How does a small protein grip a site made largely of loops, where exposed backbone, aromatic rings and charged groups lie side by side? That is the problem posed by the Lcl C-terminal domain-containing protein from Pseudorhodoferax.

The target sequence, possibly one domain of the protein: MNRKMPPLLAVLAAACAWAMPAAAQTTANGPYYATPAWDQTLPPATRFVVLSNFSSEAVLDRETGLVWERKPSPVSYAPTLAPGVFGGIYASERCLSATTGGRMGWRQPSVAEMMSLIVPSGSPGVPPALPAGHPFDLGFSETFWTSTRYYADRYPLAYRSVSITGSLGASDGGVFKYPVWCVRGGSVAAVD

The starting design, a 64-residue minibinder: MKVKVYAYNAREEDYDENGNPYPDKMKEIEVEVPSLTKEEADELKAEAKKKYPEYAEYSIEFDV

All structures and shifts in binding here come from computation, not experiment. Positions up to 64 refer to the binder, and higher numbers to the target. Each trial builds on the current lead, initially the starting design, and is compared with it.

What follows from Y to K at position 6 and E to Q at position 61? Both are strand residues touching target F176; Y6 also meets V175, and E61 meets S171.

Result: Computed binding goes down. No reliable bound arrangement emerges, but losing a ring against two nonpolar side chains is a plausible cause.

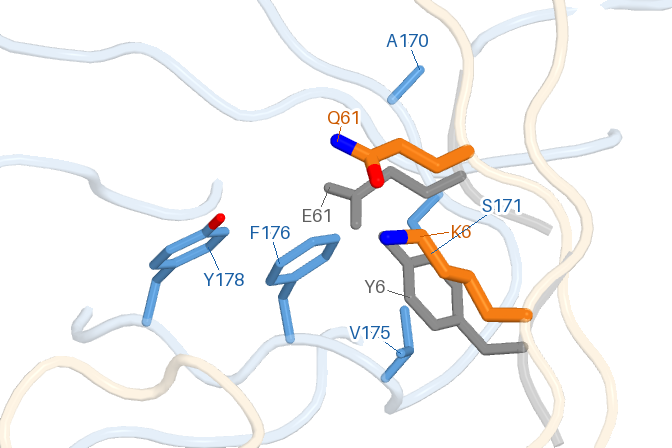
Y to K at position 6 and E to Q at position 61 near target S171, V175 and F176, with old side chains gray, new ones orange and target residues blue. These views use one predicted model apiece and draw its polar contacts as dashes; the discussion ignores those that don't recur across predictions.

Suppose we combine Y to D at position 6, E to V at position 57, E to L at position 61 and F to W at position 62? Y6 and E61 share F176, E57 has no steady partner, and F62 sits among Y150, Y155, A158 and A170.

Result: The variant is predicted to bind far worse and cannot be placed with confidence. Aspartate may suit the nonpolar patch poorly, and tryptophan may crowd its neighbors.

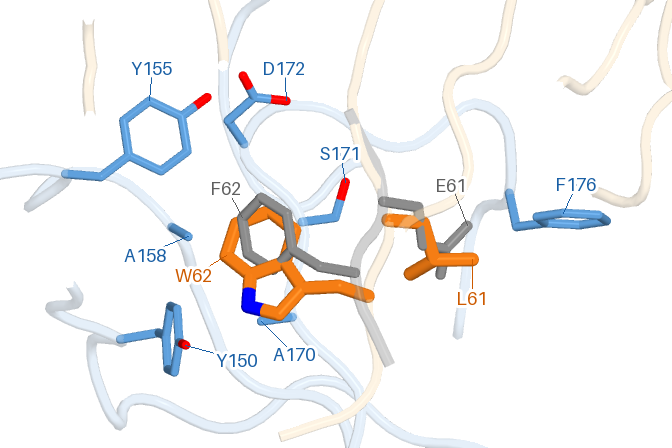
F to W at position 62 and E to L at position 61 near target Y150, Y155 and F176.

What about Y to H at position 6, Y to F at position 15, P to R at position 21 and E to D at position 39? Y6 and loop residue P21 touch F176, Y15 hydrogen-bonds to the G174 and V175 backbone, and helical E39 grazes R154.

Result: These replacements are computed to be unfavorable. The geometry is uncertain, though removing Y15's hydroxyl and bringing polar groups to F176 could both contribute.

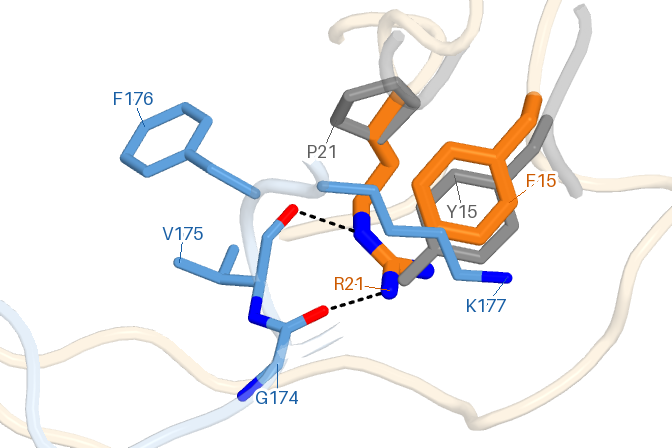
Y to F at position 15 and P to R at position 21 near target G174, V175 and F176.

How does the binder take K to I at position 38, K to A at position 45, E to D at position 57 and F to Y at position 62? From the helix, K38 leans on Y155 and K45 forms a salt bridge with D172. E57 is free, while F62 meets Y150 and Y155.

Result: It is predicted to bind worse, with no dependable placement. Alanine cannot keep the salt bridge, and a hydroxyl at position 62 may fit badly.

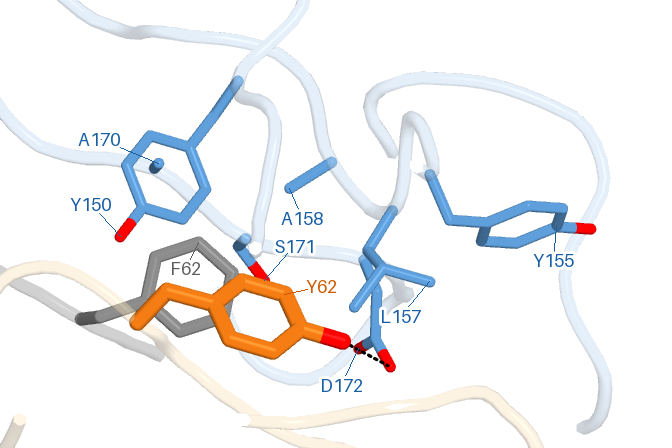
F to Y at position 62 near target Y150, Y155 and A170.

What happens with L to E at position 36 and I to Y at position 60? Loop residue L36 rests on Y155, and I60's strand backbone hydrogen-bonds to D172.

Result: Computed binding falls, and the new contacts are unclear. Glutamate probably covers Y155 poorly, while a bulkier residue 60 might disturb the backbone pairing.

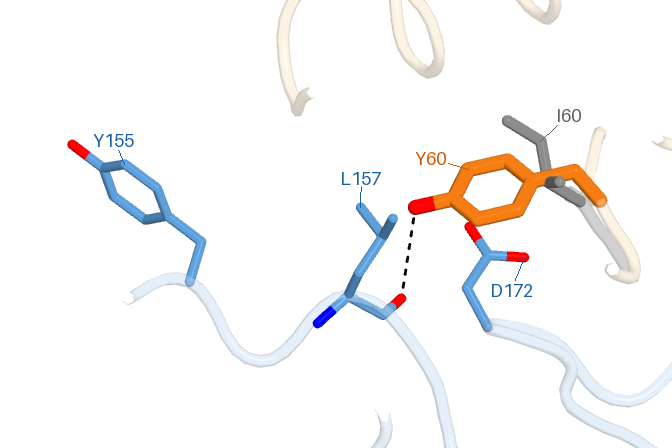
I to Y at position 60 near target Y155, L157 and D172.

And Y to V at position 15 with F to S at position 62? Y15 reaches from a loop to V175 and K177, while F62 lies against Y150 and Y155.

Result: The pair is computed to be strongly unfavorable. No convincing complex appears, perhaps because two separate patches each lose an aromatic partner.

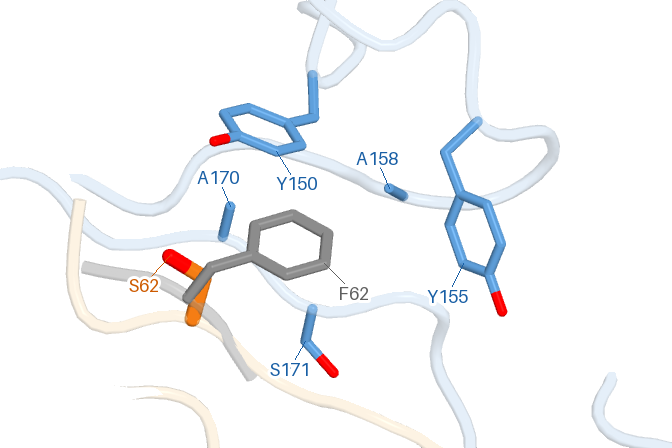
F to S at position 62 near target Y150, Y155 and A158.

Where do Y to N at position 8 and Y to Q at position 15 take us? Both tyrosines touch V175 and hydrogen-bond to the G174 backbone.

Result: Predicted binding is worse, and the binder's placement is unresolved. Amides can still form hydrogen bonds, so the rings' reach and surface may be what is missed.

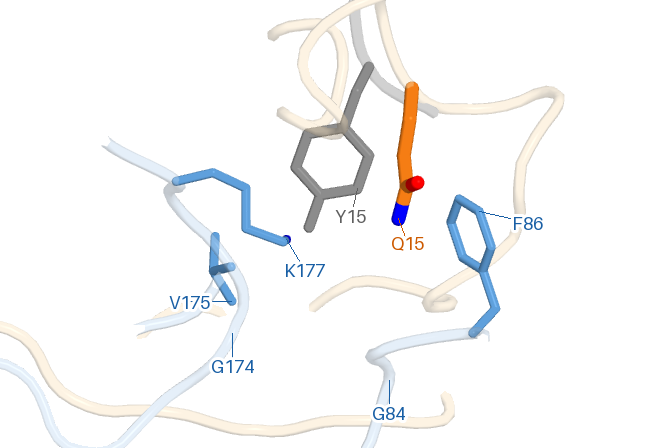
Y to Q at position 15 near target G174, V175 and K177.

What comes of R to K at position 11, G to M at position 19, S to R at position 35 and E to V at position 39? Loop residues R11 and S35 lack steady contacts, G19 brushes S76 and K177, and E39 grazes R154.

Result: Computed binding goes up, making this the current lead. M19 lies against S76, F86 and K177, R35 meets D153, K11 skims F86, and V39 has no lasting contact. Elsewhere, A10 gains P83, and E12 and Y15 gain F86, although Y8 and Y15 lose their hydrogen bonds to G174. Methionine plausibly extends the interface where glycine offers no side chain, but its share is not isolated.

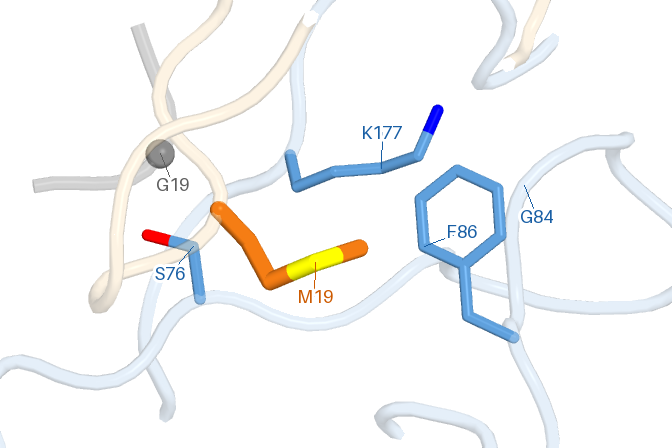
G to M at position 19 near target S76, F86 and K177.

What if we now make E to D at position 12, L to N at position 36, A to G at position 41 and S to N at position 59? E12 touches F86, L36 and A41 touch Y155, and S59 hydrogen-bonds to the V175 backbone.

Result: This design is predicted to bind much worse. Without a trustworthy structure, we can only suspect thinner nonpolar cover on Y155 and a helix loosened by glycine.

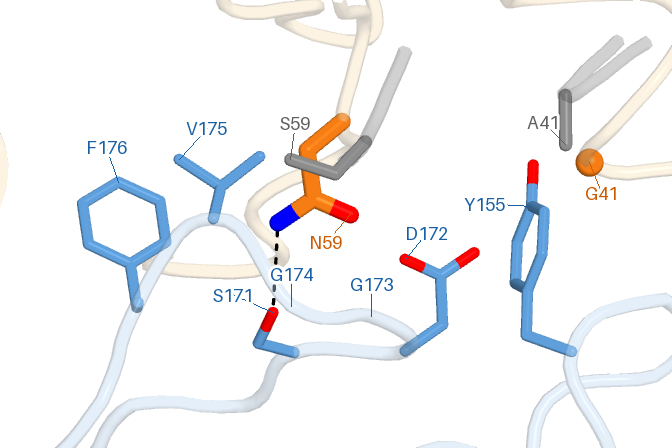
S to N at position 59 and A to G at position 41 near target Y155, G174 and V175.

How about K to R at position 11, E to K at position 12, Y to M at position 15 and F to Q at position 62? The first three border F86, K11 only lightly, and F62 contacts Y150 and A170.

Result: Computed binding drops steeply, leaving the contacts undefined. Losing the rings at positions 15 and 62 is again a likely cause, though the charge reversal could add to it.

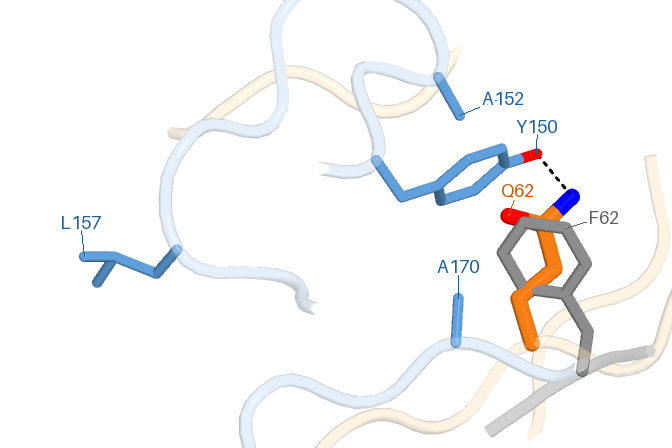
F to Q at position 62 near target Y150 and A170.

What do P to W at position 21 and K to Y at position 45 do? P21 sits against V175 and F176, and K45 pairs with D172.

Result: They are computed to be highly unfavorable, and no clear binding mode emerges. Tyrosine gives up the charge pair, and tryptophan may be too large for proline's place.

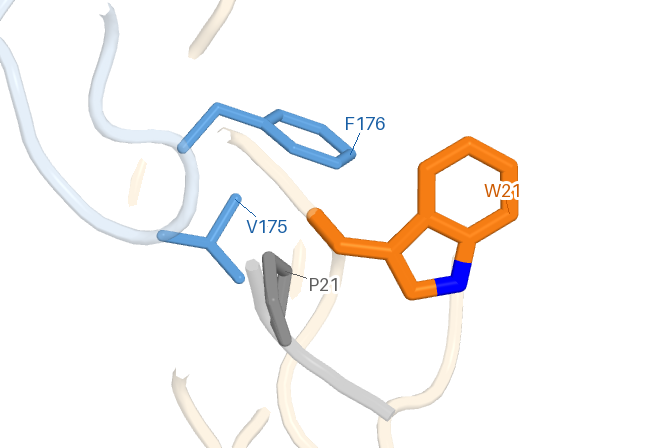
P to W at position 21 near target V175 and F176, with the variant overlaid on the earlier design's pose.

What should we expect from N to L at position 20 with P to I at position 21? N20 just reaches S76, while P21 meets V175 and F176.

Result: Predicted binding is far worse. The binder docks differently, with L20 on D172 and I21 on L81. Proline's rigidity may help shape this loop for the earlier arrangement.

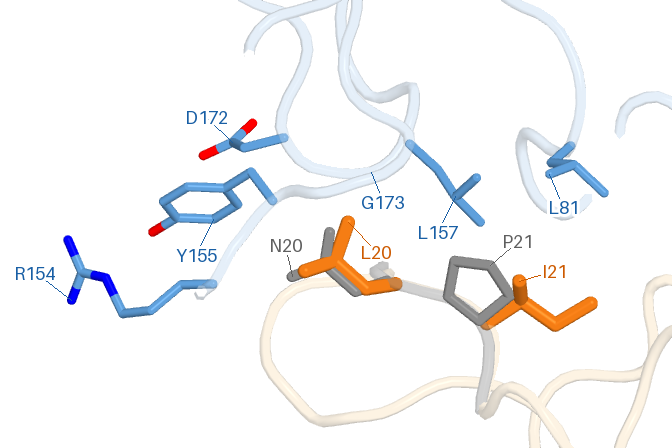
N to L at position 20 and P to I at position 21 near target L81 and D172, with the old binder overlaid on the new pose.

What of Y to E at position 15, L to I at position 36, E to S at position 57 and S to A at position 59? Y15 and S59 hydrogen-bond to the V175 backbone, L36 touches Y155, and E57 now touches P83.

Result: Computed binding goes down sharply, with no credible placement. Removing two hydroxyls near the target's backbone may matter, but no single replacement can be blamed.

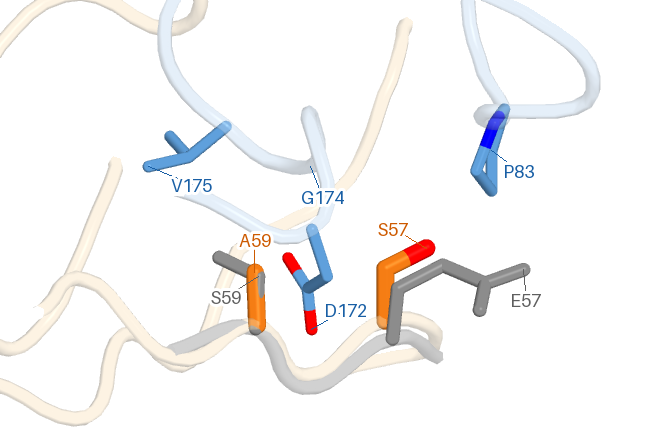
S to A at position 59 and E to S at position 57 near target P83, G174 and V175, with the variant overlaid on the earlier design's pose.

How do M to A at position 19 and E to D at position 57 fare? M19 spans S76, F86 and K177, and E57 rests on P83.

Result: The variant is predicted to bind worse. A19 only brushes S76 and K177, D57 and A10 lose P83, and N18 loses its backbone bonding to S76. Y8 and Y15 regain their hydrogen bonds to G174, which suggests that these do not make up for the lost contacts.

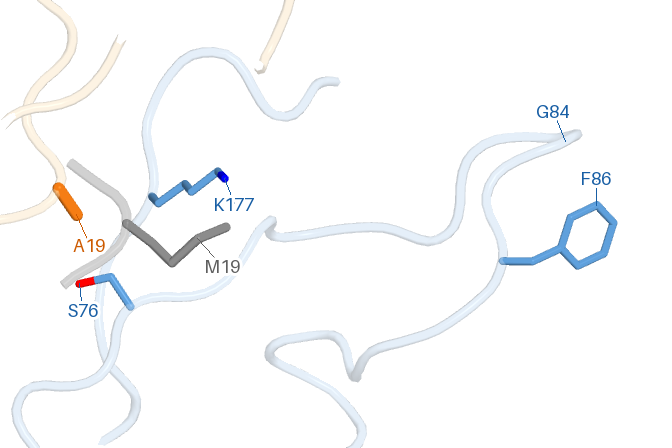
M to A at position 19 near target S76, F86 and K177.

What happens with Y to F at position 8 and L to I at position 36? Y8, on the first strand, lies against G174 and V175, and L36 against Y155.

Result: The pair is computed to be favorable and joins the current lead. F8 keeps V175, and I36 reaches both Y150 and Y155. Y15 regains its packing on V175 and S59 hydrogen-bonds to the G173 and G174 backbone, while N18's bonds to S76 and M26's contact with V175 disappear. Y8's hydroxyl, no longer bonded to G174, seems dispensable, and isoleucine may fit the target's tyrosines better. Neither replacement is tested alone.

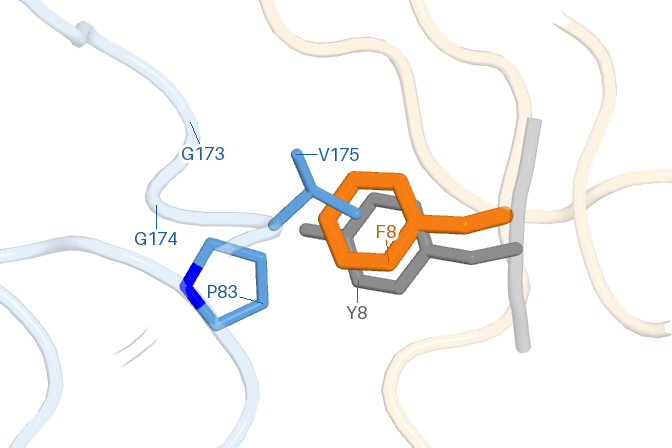
Y to F at position 8 near target G174 and V175.

What follows from Y to F at position 15, K to Y at position 45, S to I at position 59 and E to D at position 61? Y15 and E61 hydrogen-bond to the V175 backbone, E61 also to S171, and S59 to G173 and G174, while K45 pairs with D172.

Result: Computed binding falls a long way, and the complex is poorly defined. Removing or shortening so many polar groups probably dismantles the network along this target loop.

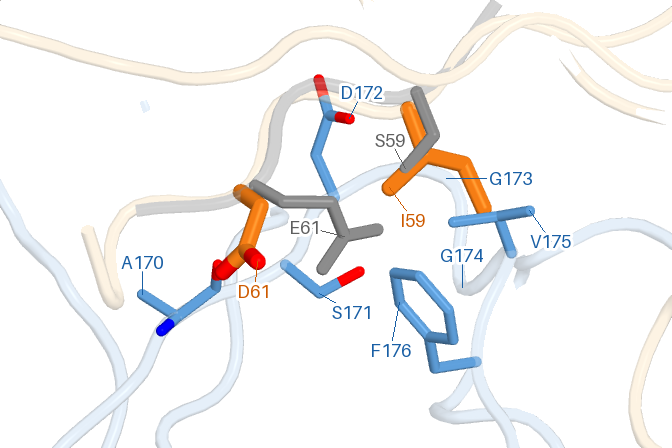
S to I at position 59 and E to D at position 61 near target S171, G173 and V175, with the variant overlaid on the earlier design's pose.

The best design overall carries F8, K11, M19, R35, I36 and V39, and is predicted to bind far better than the start: MKVKVYAFNAKEEDYDENMNPYPDKMKEIEVEVPRITKVEADELKAEAKKKYPEYAEYSIEFDV

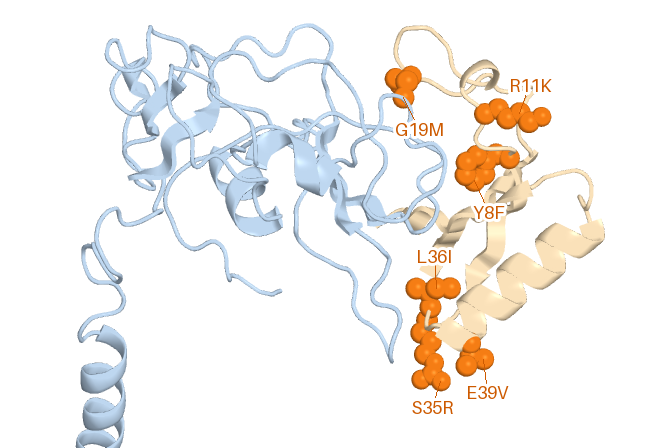
The final complex, with the target pale blue, the binder pale orange and side chains that differ from the start as orange spheres.

What, then, does this target want? The predictions favor a strand whose backbone at positions 60 and 62 pairs with target D172 and A170, supported by hydrogen bonds from S59 and E61 and a positive K45 beside D172. Around it they favor nonpolar cover: F62, I36 and A41 on the Y150 and Y155 patch, and rings at positions 6 and 8 plus P21 on the V175 and F176 patch. Tyrosine at position 15 supplies both ring and hydroxyl, and a long, flexible M19 reaches F86.

The predictions argue against polar replacements at positions 6 and 36, shrinking residue 19, and giving up Y15, P21, K45, S59 or F62. Because every trial combines replacements, each of these preferences remains an inference.